Biochemist: A tyrosine on one helix of the target meets two of the nanobody's binding loops at once. That target is a tail assembly chaperone from Caudoviricetes.

Its sequence is: MLDLAKIAVDPKLSQEGVWAEFWGGRFLLARRGPAYQARLGELYLEKKDLIKSDTKEGTEALMEIYQRSFADTVLLNWEGVSDEGVEIEFSPEAAFKVLSDPRLAELTTFLEQFSLNHSNYREAAEAEVADNVKSTAVS

The starting nanobody is: QVQLQESGGGLVQAGGSLRLSCAASGSTLSIGLMGWYRQAPGKQRELVAVIIGGYIFYADSVKGRFTISRDNAKNTVYLQMDSLRPEDTAVYYCNAFDPVGGGTDYWGQGTQVTVSS

In silico complex, binder last:
């Protein structure tokens, strides 16, 4: 039997974000939703003529507004991120540079997919942690 | 993968109306842009209408005559075409863009719209 409360996302987790780990870095990710969509619309207005041209440059501009919207509204913070041993402080601009670097596509894909997975934004994740603690206490 | 299926094209008299539909199926959760393009014989494909981020945009040539809408429950986008003119004759393509994994454009196979005088 489907219980709607068990599949519902938590609005606070969606807005305040959930920490995700990738190769030892930690990334604070809001659930991709209304703020992301609103920012996309604003950015599209800025570049609409280029995007509408159906050219390579227009396709690149379309990707950039998605990457910028994600950096501005979904990727809220990070910890433990460096480049060639130099720590990178989080900012929306630093986030955009990471998200738009094609060499980092594995990271970018992970972040995008995490933010779209509703299971990452449910209270059931807290229940799973409690079960794991109970398991280890037995041993 | 996303698959797009257009329907609603056909032959219509000038001044008439048609409604195009585009149903999206597959892994559609991350799709952020949907829209309509058209290509007339001997011309480059051109944007007709797009929905992105809750905003709607039209080509100048169709403003006031065409209306795009989206039914999120059915993953379907519509193009209501009123006051049709012979110059609207074209193959109309549904387009969707998925930004995940570096971006993927999806296109339907197209539906012919022919407007006779």

How do they fit together?

Structural biologist: The structures and every effect on binding are computed predictions, not measurements. Numbering runs sequentially along each chain, without an antibody scheme. That tyrosine, target Tyr66, lies against binder Phe97 and Pro99 in CDR3 and hydrogen-bonds to the backbone of Leu33 in CDR1. The binder's CDR2 covers target Gly41, Tyr44 and Leu45. Each round is compared with the working design, the best so far.

Biochemist: What happens with p.Pro99Ile and p.Gly101Asn in the binder's CDR3?

Structural biologist: The variant ranks lower. Beforehand, Pro99 rests on target Tyr66, and the Gly101 backbone hydrogen-bonds to target Glu112. Afterwards the nanobody cannot be placed reliably, so neither edit can be singled out.

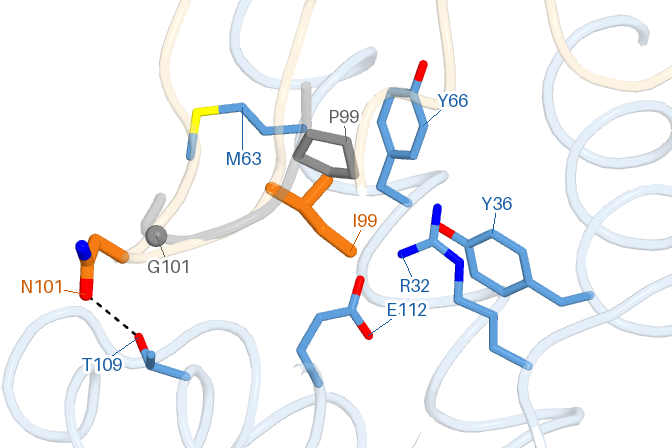
Edits p.Pro99Ile and p.Gly101Asn, with old side chains gray, new ones orange and target residues, including Tyr66 and Glu112, blue. Only one of the repeated predictions is pictured each time, with dashes for its possible hydrogen bonds; the text follows the consensus of the predictions, so the two can differ.

Biochemist: And p.Gly32Glu in CDR1?

Structural biologist: The modelled interaction gets stronger, and the edit is kept. Glycine only grazes target Tyr66. Glutamate forms a salt bridge with target Arg32, hydrogen-bonds to Gln37 and lies against Tyr36, Leu40 and Tyr66. Filling that space while pairing charges probably outweighs the loss of binder Leu33's backbone hydrogen bond.

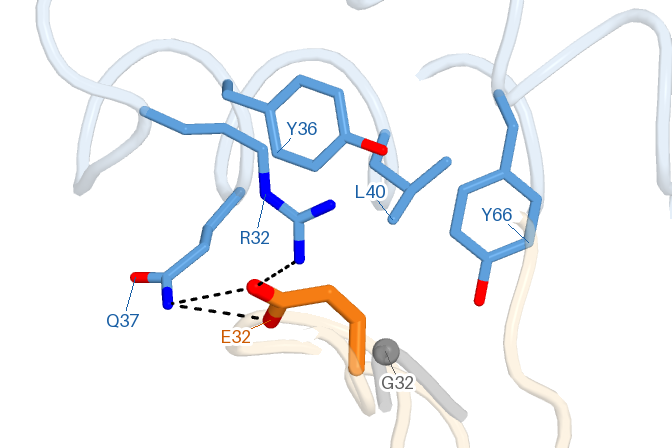
Edit p.Gly32Glu among target Arg32, Tyr36, Gln37, Leu40 and Tyr66.

Biochemist: What about p.Leu29Trp in CDR1 with p.Ile52Ala in CDR2?

Structural biologist: That pair ranks far lower. In the working design, Leu29 touches target Leu116, and Ile52 sits on target Leu40 and Tyr44. The variant has no dependable placement. Tryptophan may crowd its site, or alanine may leave a hydrophobic gap.

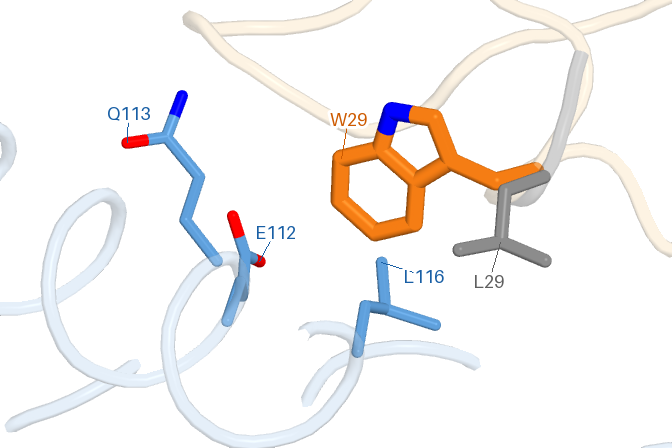
Edit p.Leu29Trp laid onto the earlier pose, near target Glu112, Gln113 and Leu116.

Biochemist: How does p.Phe97Leu in CDR3 fare alone?

Structural biologist: The modelled interaction gets much weaker. Phe97 spans target Leu62, Met63 and Tyr66, and with leucine no convincing arrangement emerges. Leucine is hydrophobic too, so this patch seems to need the ring's size or flat shape.

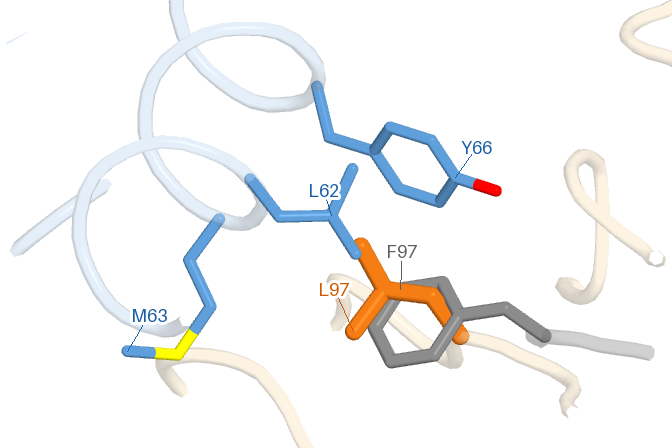
Edit p.Phe97Leu beside target Leu62, Met63 and Tyr66.

Biochemist: What comes of p.Ser30Ala in CDR1 and p.Gly54Val in CDR2?

Structural biologist: The ranking is essentially unchanged, and neither is kept. Alanine preserves Ser30's hydrogen bond to target Arg32, which uses the binder's backbone. Gly54 skims target Gln37, whereas valine leans on target Ala38, and binder Leu33 regains its bond to target Tyr66. Extra contacts need not improve a design.

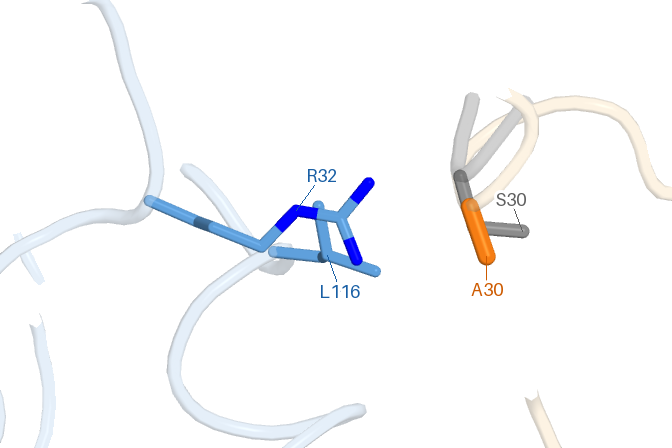
Edit p.Ser30Ala with target Arg32 and Leu116.

Biochemist: And p.Pro99Gln with p.Val100Ile in CDR3?

Structural biologist: This ranks far higher, and both join the working design. Gln99 retains proline's contact with target Tyr66 and also reaches Met63. Val100 rests on target Glu112, while Ile100 only brushes it and nearby Thr109, Gln113 and Leu116. Removing proline's backbone constraint may let the loop settle, but these modest contact changes hardly explain so large a gain, and the credit belongs to the pair.

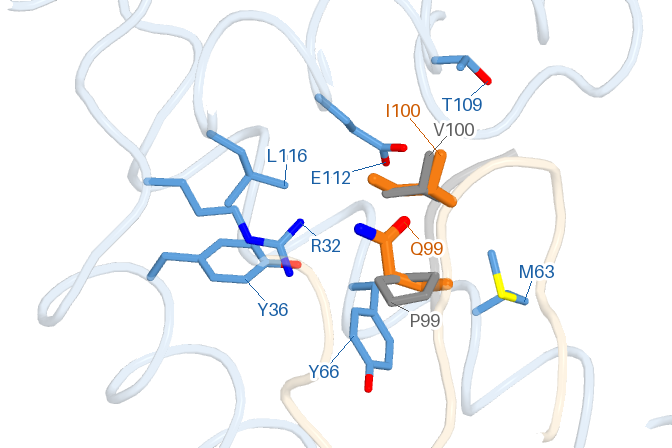
Edits p.Pro99Gln and p.Val100Ile near target Met63, Tyr66, Thr109 and Glu112.

Biochemist: What do p.Ser30Gly in CDR1 and p.Ile52Leu in CDR2 do?

Structural biologist: They make the modelled interaction much weaker. Position 30 loses its backbone hydrogen bond to target Arg32, and binder Gln99 comes off target Met63. Leu52 still meets target Leu40 and Tyr44, as isoleucine does. Glycine may loosen CDR1, or leucine's different branching may shift the fit.

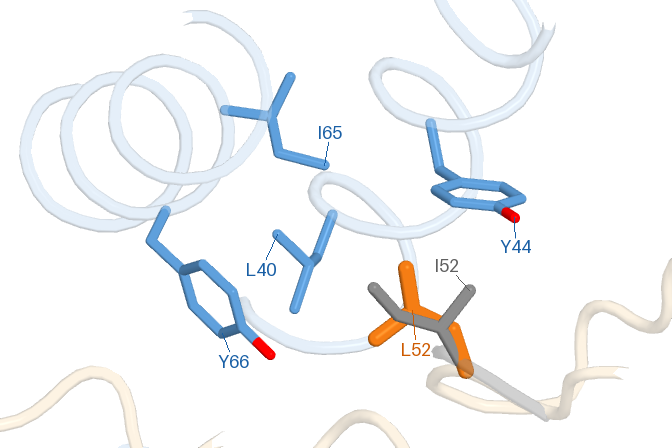
Edit p.Ile52Leu with target Leu40, Tyr44, Ile65 and Tyr66.

Biochemist: How about p.Gly53Met in CDR2 with p.Ile100Val in CDR3?

Structural biologist: The result ranks far lower. Gly53 lightly touches target Gln37 and Ala38, and Ile100 is similarly peripheral around target Glu112. The variant's position is too uncertain to read contacts from. Methionine may lack room, though the return to valine could also matter.

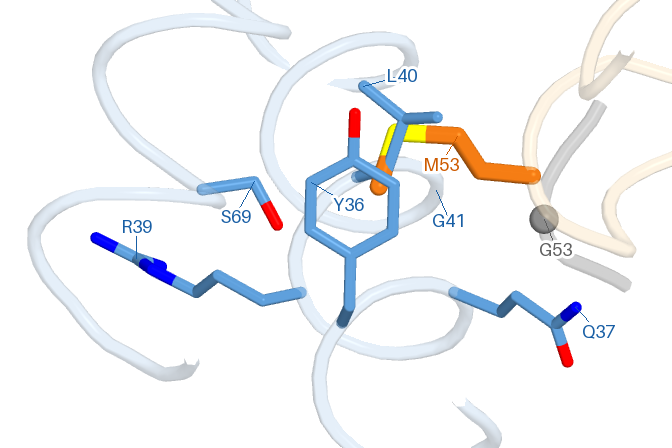
Edit p.Gly53Met laid onto the earlier pose, near target Tyr36, Gln37 and Leu40.

Biochemist: And p.Gly102Met by itself, in CDR3?

Structural biologist: It ranks lower. Glycine and methionine both just graze target Met63, so the contacts don't explain the drop. The loop may benefit from glycine's flexibility.

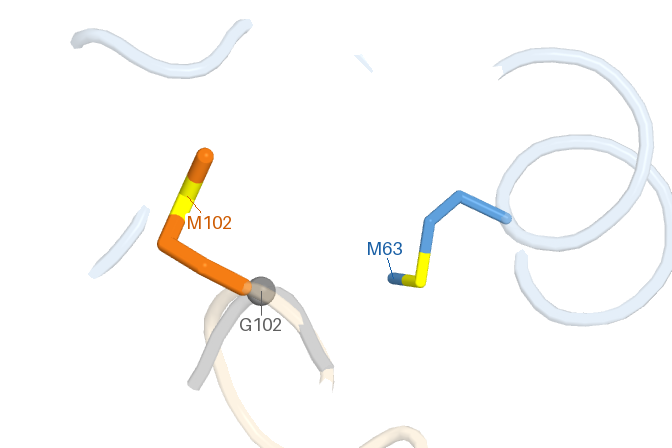
Edit p.Gly102Met beside target Met63.

Biochemist: What does p.Phe97Thr do in that loop?

Structural biologist: The modelled interaction becomes far weaker. The ring that covers target Leu62, Met63 and Tyr66 is gone, and no trustworthy pose results. Small, polar threonine presumably cannot cover this patch, which fits the leucine result.

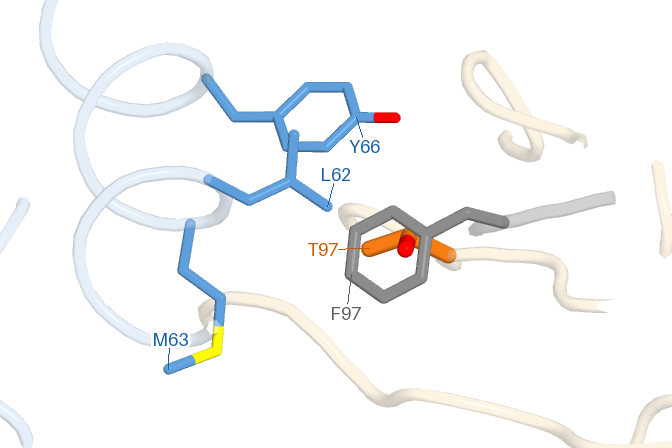
Edit p.Phe97Thr with target Leu62, Met63 and Tyr66.

Biochemist: What about p.Tyr55Asn in CDR2 and p.Asp105Arg in CDR3?

Structural biologist: Together they rank higher, and both are carried forward. Tyr55 lies on target Gly41 and Glu42; asparagine stays on Gly41 and hydrogen-bonds to the backbone of target Gln37. Asp105 has no lasting partner, but the longer arginine hydrogen-bonds to target Thr59. Elsewhere, binder Tyr37 bonds to the backbone of target Lys52, binder Arg45 forms a salt bridge with target Asp54, and binder Ile52 reaches target Tyr66. The nanobody seems to seat more fully, though either edit could be responsible.

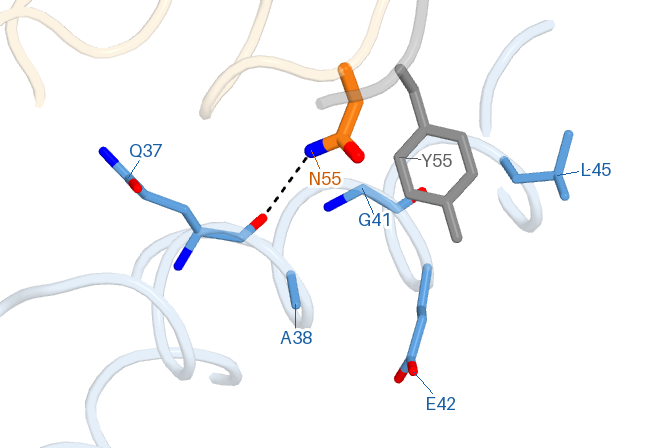
Edit p.Tyr55Asn near target Gln37, Gly41 and Glu42.

Biochemist: How do p.Ile52Tyr in CDR2 and p.Phe97Leu in CDR3 fare together?

Structural biologist: They rank lower, and the nanobody sits differently. Ile52 contacts target Leu40, Tyr44 and Tyr66, whereas tyrosine lies on Met63 and Tyr66 and hydrogen-bonds to Gln67. Leu97 touches target Thr59 and Met63, giving up phenylalanine's contacts with Leu62 and Tyr66. The new ring may partly stand in for the missing one.

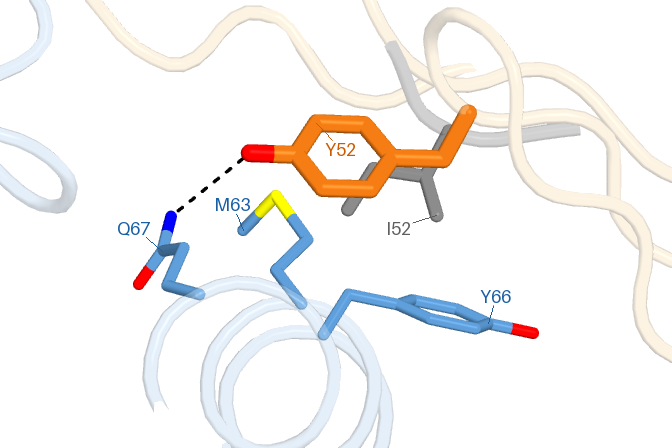
Edit p.Ile52Tyr, with the old binder laid onto the new pose, beside target Met63, Tyr66 and Gln67.

Biochemist: And p.Val50Met in CDR2 with p.Ile100Asn in CDR3?

Structural biologist: The modelled interaction gets much weaker. Either residue at position 50 meets target Tyr44. Ile100 by now rests against target Thr109 and Glu112, while asparagine scarcely reaches Glu112. Binder Glu32 also stops packing against target Gln37. Lost nonpolar contact at 100 or added bulk at 50 could account for it.

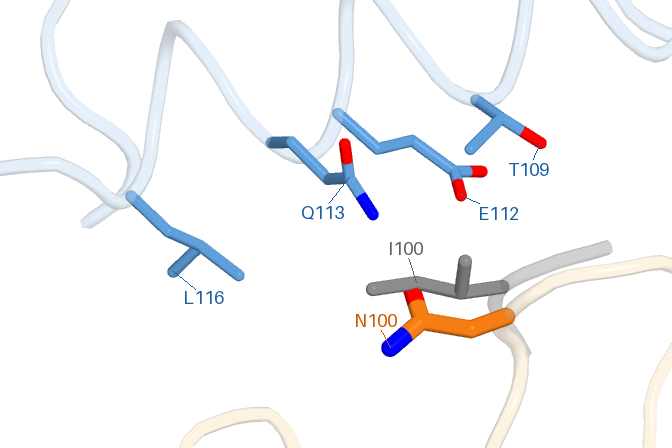
Edit p.Ile100Asn with target Thr109, Glu112, Gln113 and Leu116.

Biochemist: What follows from p.Glu32Met in CDR1 and p.Ile100Lys in CDR3?

Structural biologist: A far lower ranking. Methionine keeps glutamate's packing against target Tyr36, Gln37, Leu40 and Tyr66, but loses the salt bridge to Arg32 and the hydrogen bond to Gln37. Lys100 leaves target Thr109 and Glu112 without finding a stable partner. Binder Ser30's backbone bond and binder Arg45's salt bridge also disappear. Filling the space at 32 may not suffice without the charge, but the lysine confounds that reading.

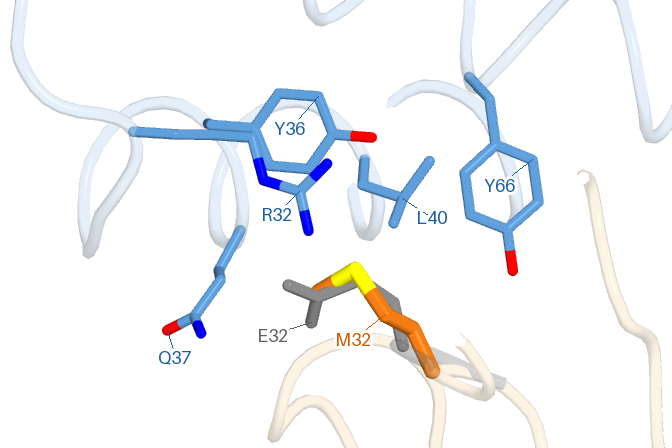
Edit p.Glu32Met among target Arg32, Tyr36, Gln37, Leu40 and Tyr66.

Biochemist: How about p.Asn55Tyr in CDR2 with p.Gly101Met in CDR3?

Structural biologist: The modelled interaction weakens. Tyrosine lies on target Ala38 and Gly41 without asparagine's bond to the Gln37 backbone. Gly101 skims target Thr109 and Glu112, and methionine only Thr109. Binder Tyr37 gains packing against target Lys52, but binder Ile100 slips off target Thr109. The missing hydrogen bond and a disturbed CDR3 are both plausible causes.

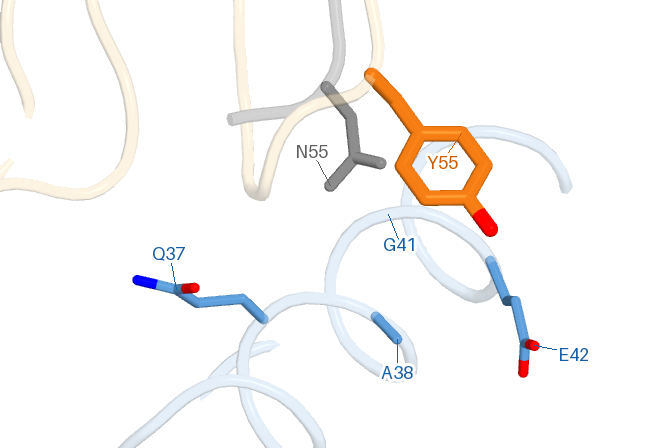
Edit p.Asn55Tyr beside target Gln37, Ala38, Gly41 and Glu42.

Biochemist: And p.Phe97Leu with p.Gly102Asp, both in CDR3?

Structural biologist: That variant ranks far lower. The working design has Phe97 across target Leu62, Met63 and Tyr66, with Gly102 just brushing Met63; the variant cannot be positioned with confidence. Leucine alone causes a large drop earlier, so this says little about aspartate.

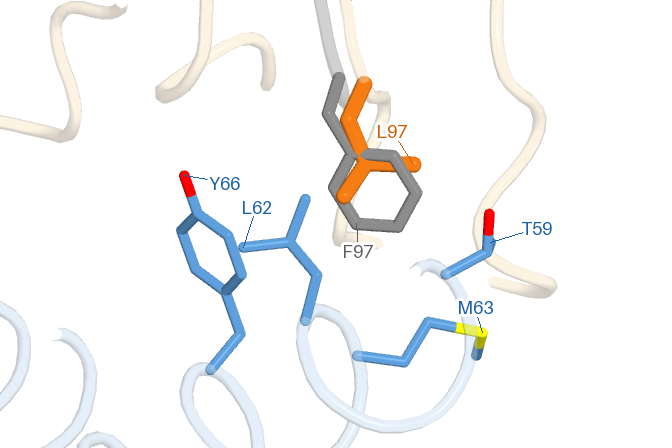
Edit p.Phe97Leu near target Thr59, Leu62, Met63 and Tyr66.

Biochemist: What happens with p.Phe57Asn in CDR2 and p.Gly103Ala in CDR3?

Structural biologist: The modelled interaction gets far weaker. Phe57 covers target Tyr44 and Leu45; asparagine touches and hydrogen-bonds to Tyr44 but leaves Leu45. Ala103 presses on target Met63, which glycine only grazes, while binder Gln99 loses that contact and binder Asn55 loses its bond to target Gln37. A new hydrogen bond may be poor compensation for hydrophobic cover, and alanine may displace Gln99.

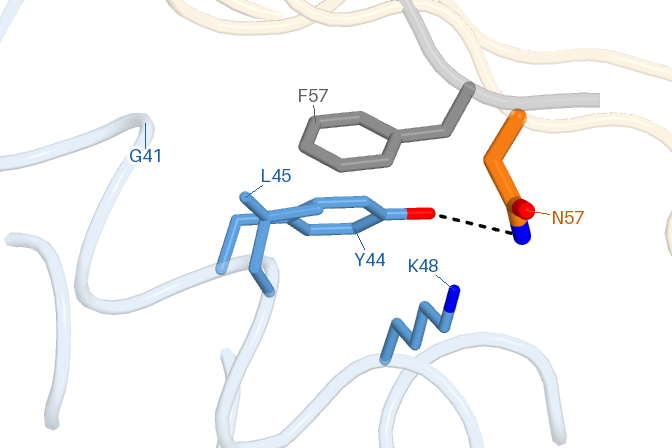
Edit p.Phe57Asn with target Gly41, Tyr44, Leu45 and Lys48.

Biochemist: Which design comes out best overall?

Structural biologist: The one carrying p.Gly32Glu, p.Tyr55Asn, p.Pro99Gln, p.Val100Ile and p.Asp105Arg. It ranks far higher than the start, and its interface is predicted with confidence.

Its sequence is: QVQLQESGGGLVQAGGSLRLSCAASGSTLSIELMGWYRQAPGKQRELVAVIIGGNIFYADSVKGRFTISRDNAKNTVYLQMDSLRPEDTAVYYCNAFDQIGGGTRYWGQGTQVTVSS

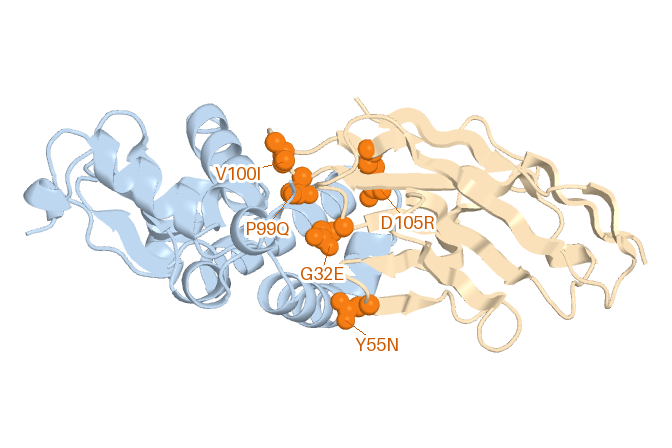
The whole final complex, with the target pale blue, the binder pale orange and side chains that differ from the start as orange spheres.

Biochemist: So what does this target want from a binder?

Structural biologist: The predictions favor a hydrophobic center with polar links around it. The center is an aromatic binder Phe97 over target Leu62, Met63 and Tyr66, with binder Val50, Ile52 and Phe57 gathered around target Tyr44. Beside it, they favor glutamate at binder position 32, paired with target Arg32 and Gln37, the only gain traced to a single edit.

They also favor two pairs. Binder Gln99 reaches target Met63 and Tyr66 while nonpolar Ile100 rests on target Thr109 and Glu112. Binder Asn55 and Arg105 offer hydrogen bonds to the target's Gln37 backbone and Thr59, accompanied by framework contacts with target Lys52 and Asp54.

The clearest things to avoid are a smaller side chain at binder position 97 and methionine at 102. More tentatively, since the edits come paired, the predictions disfavor replacing binder Ile52 or Phe57, putting polar or charged residues at 100, and enlarging the glycines at 53, 101 and 103.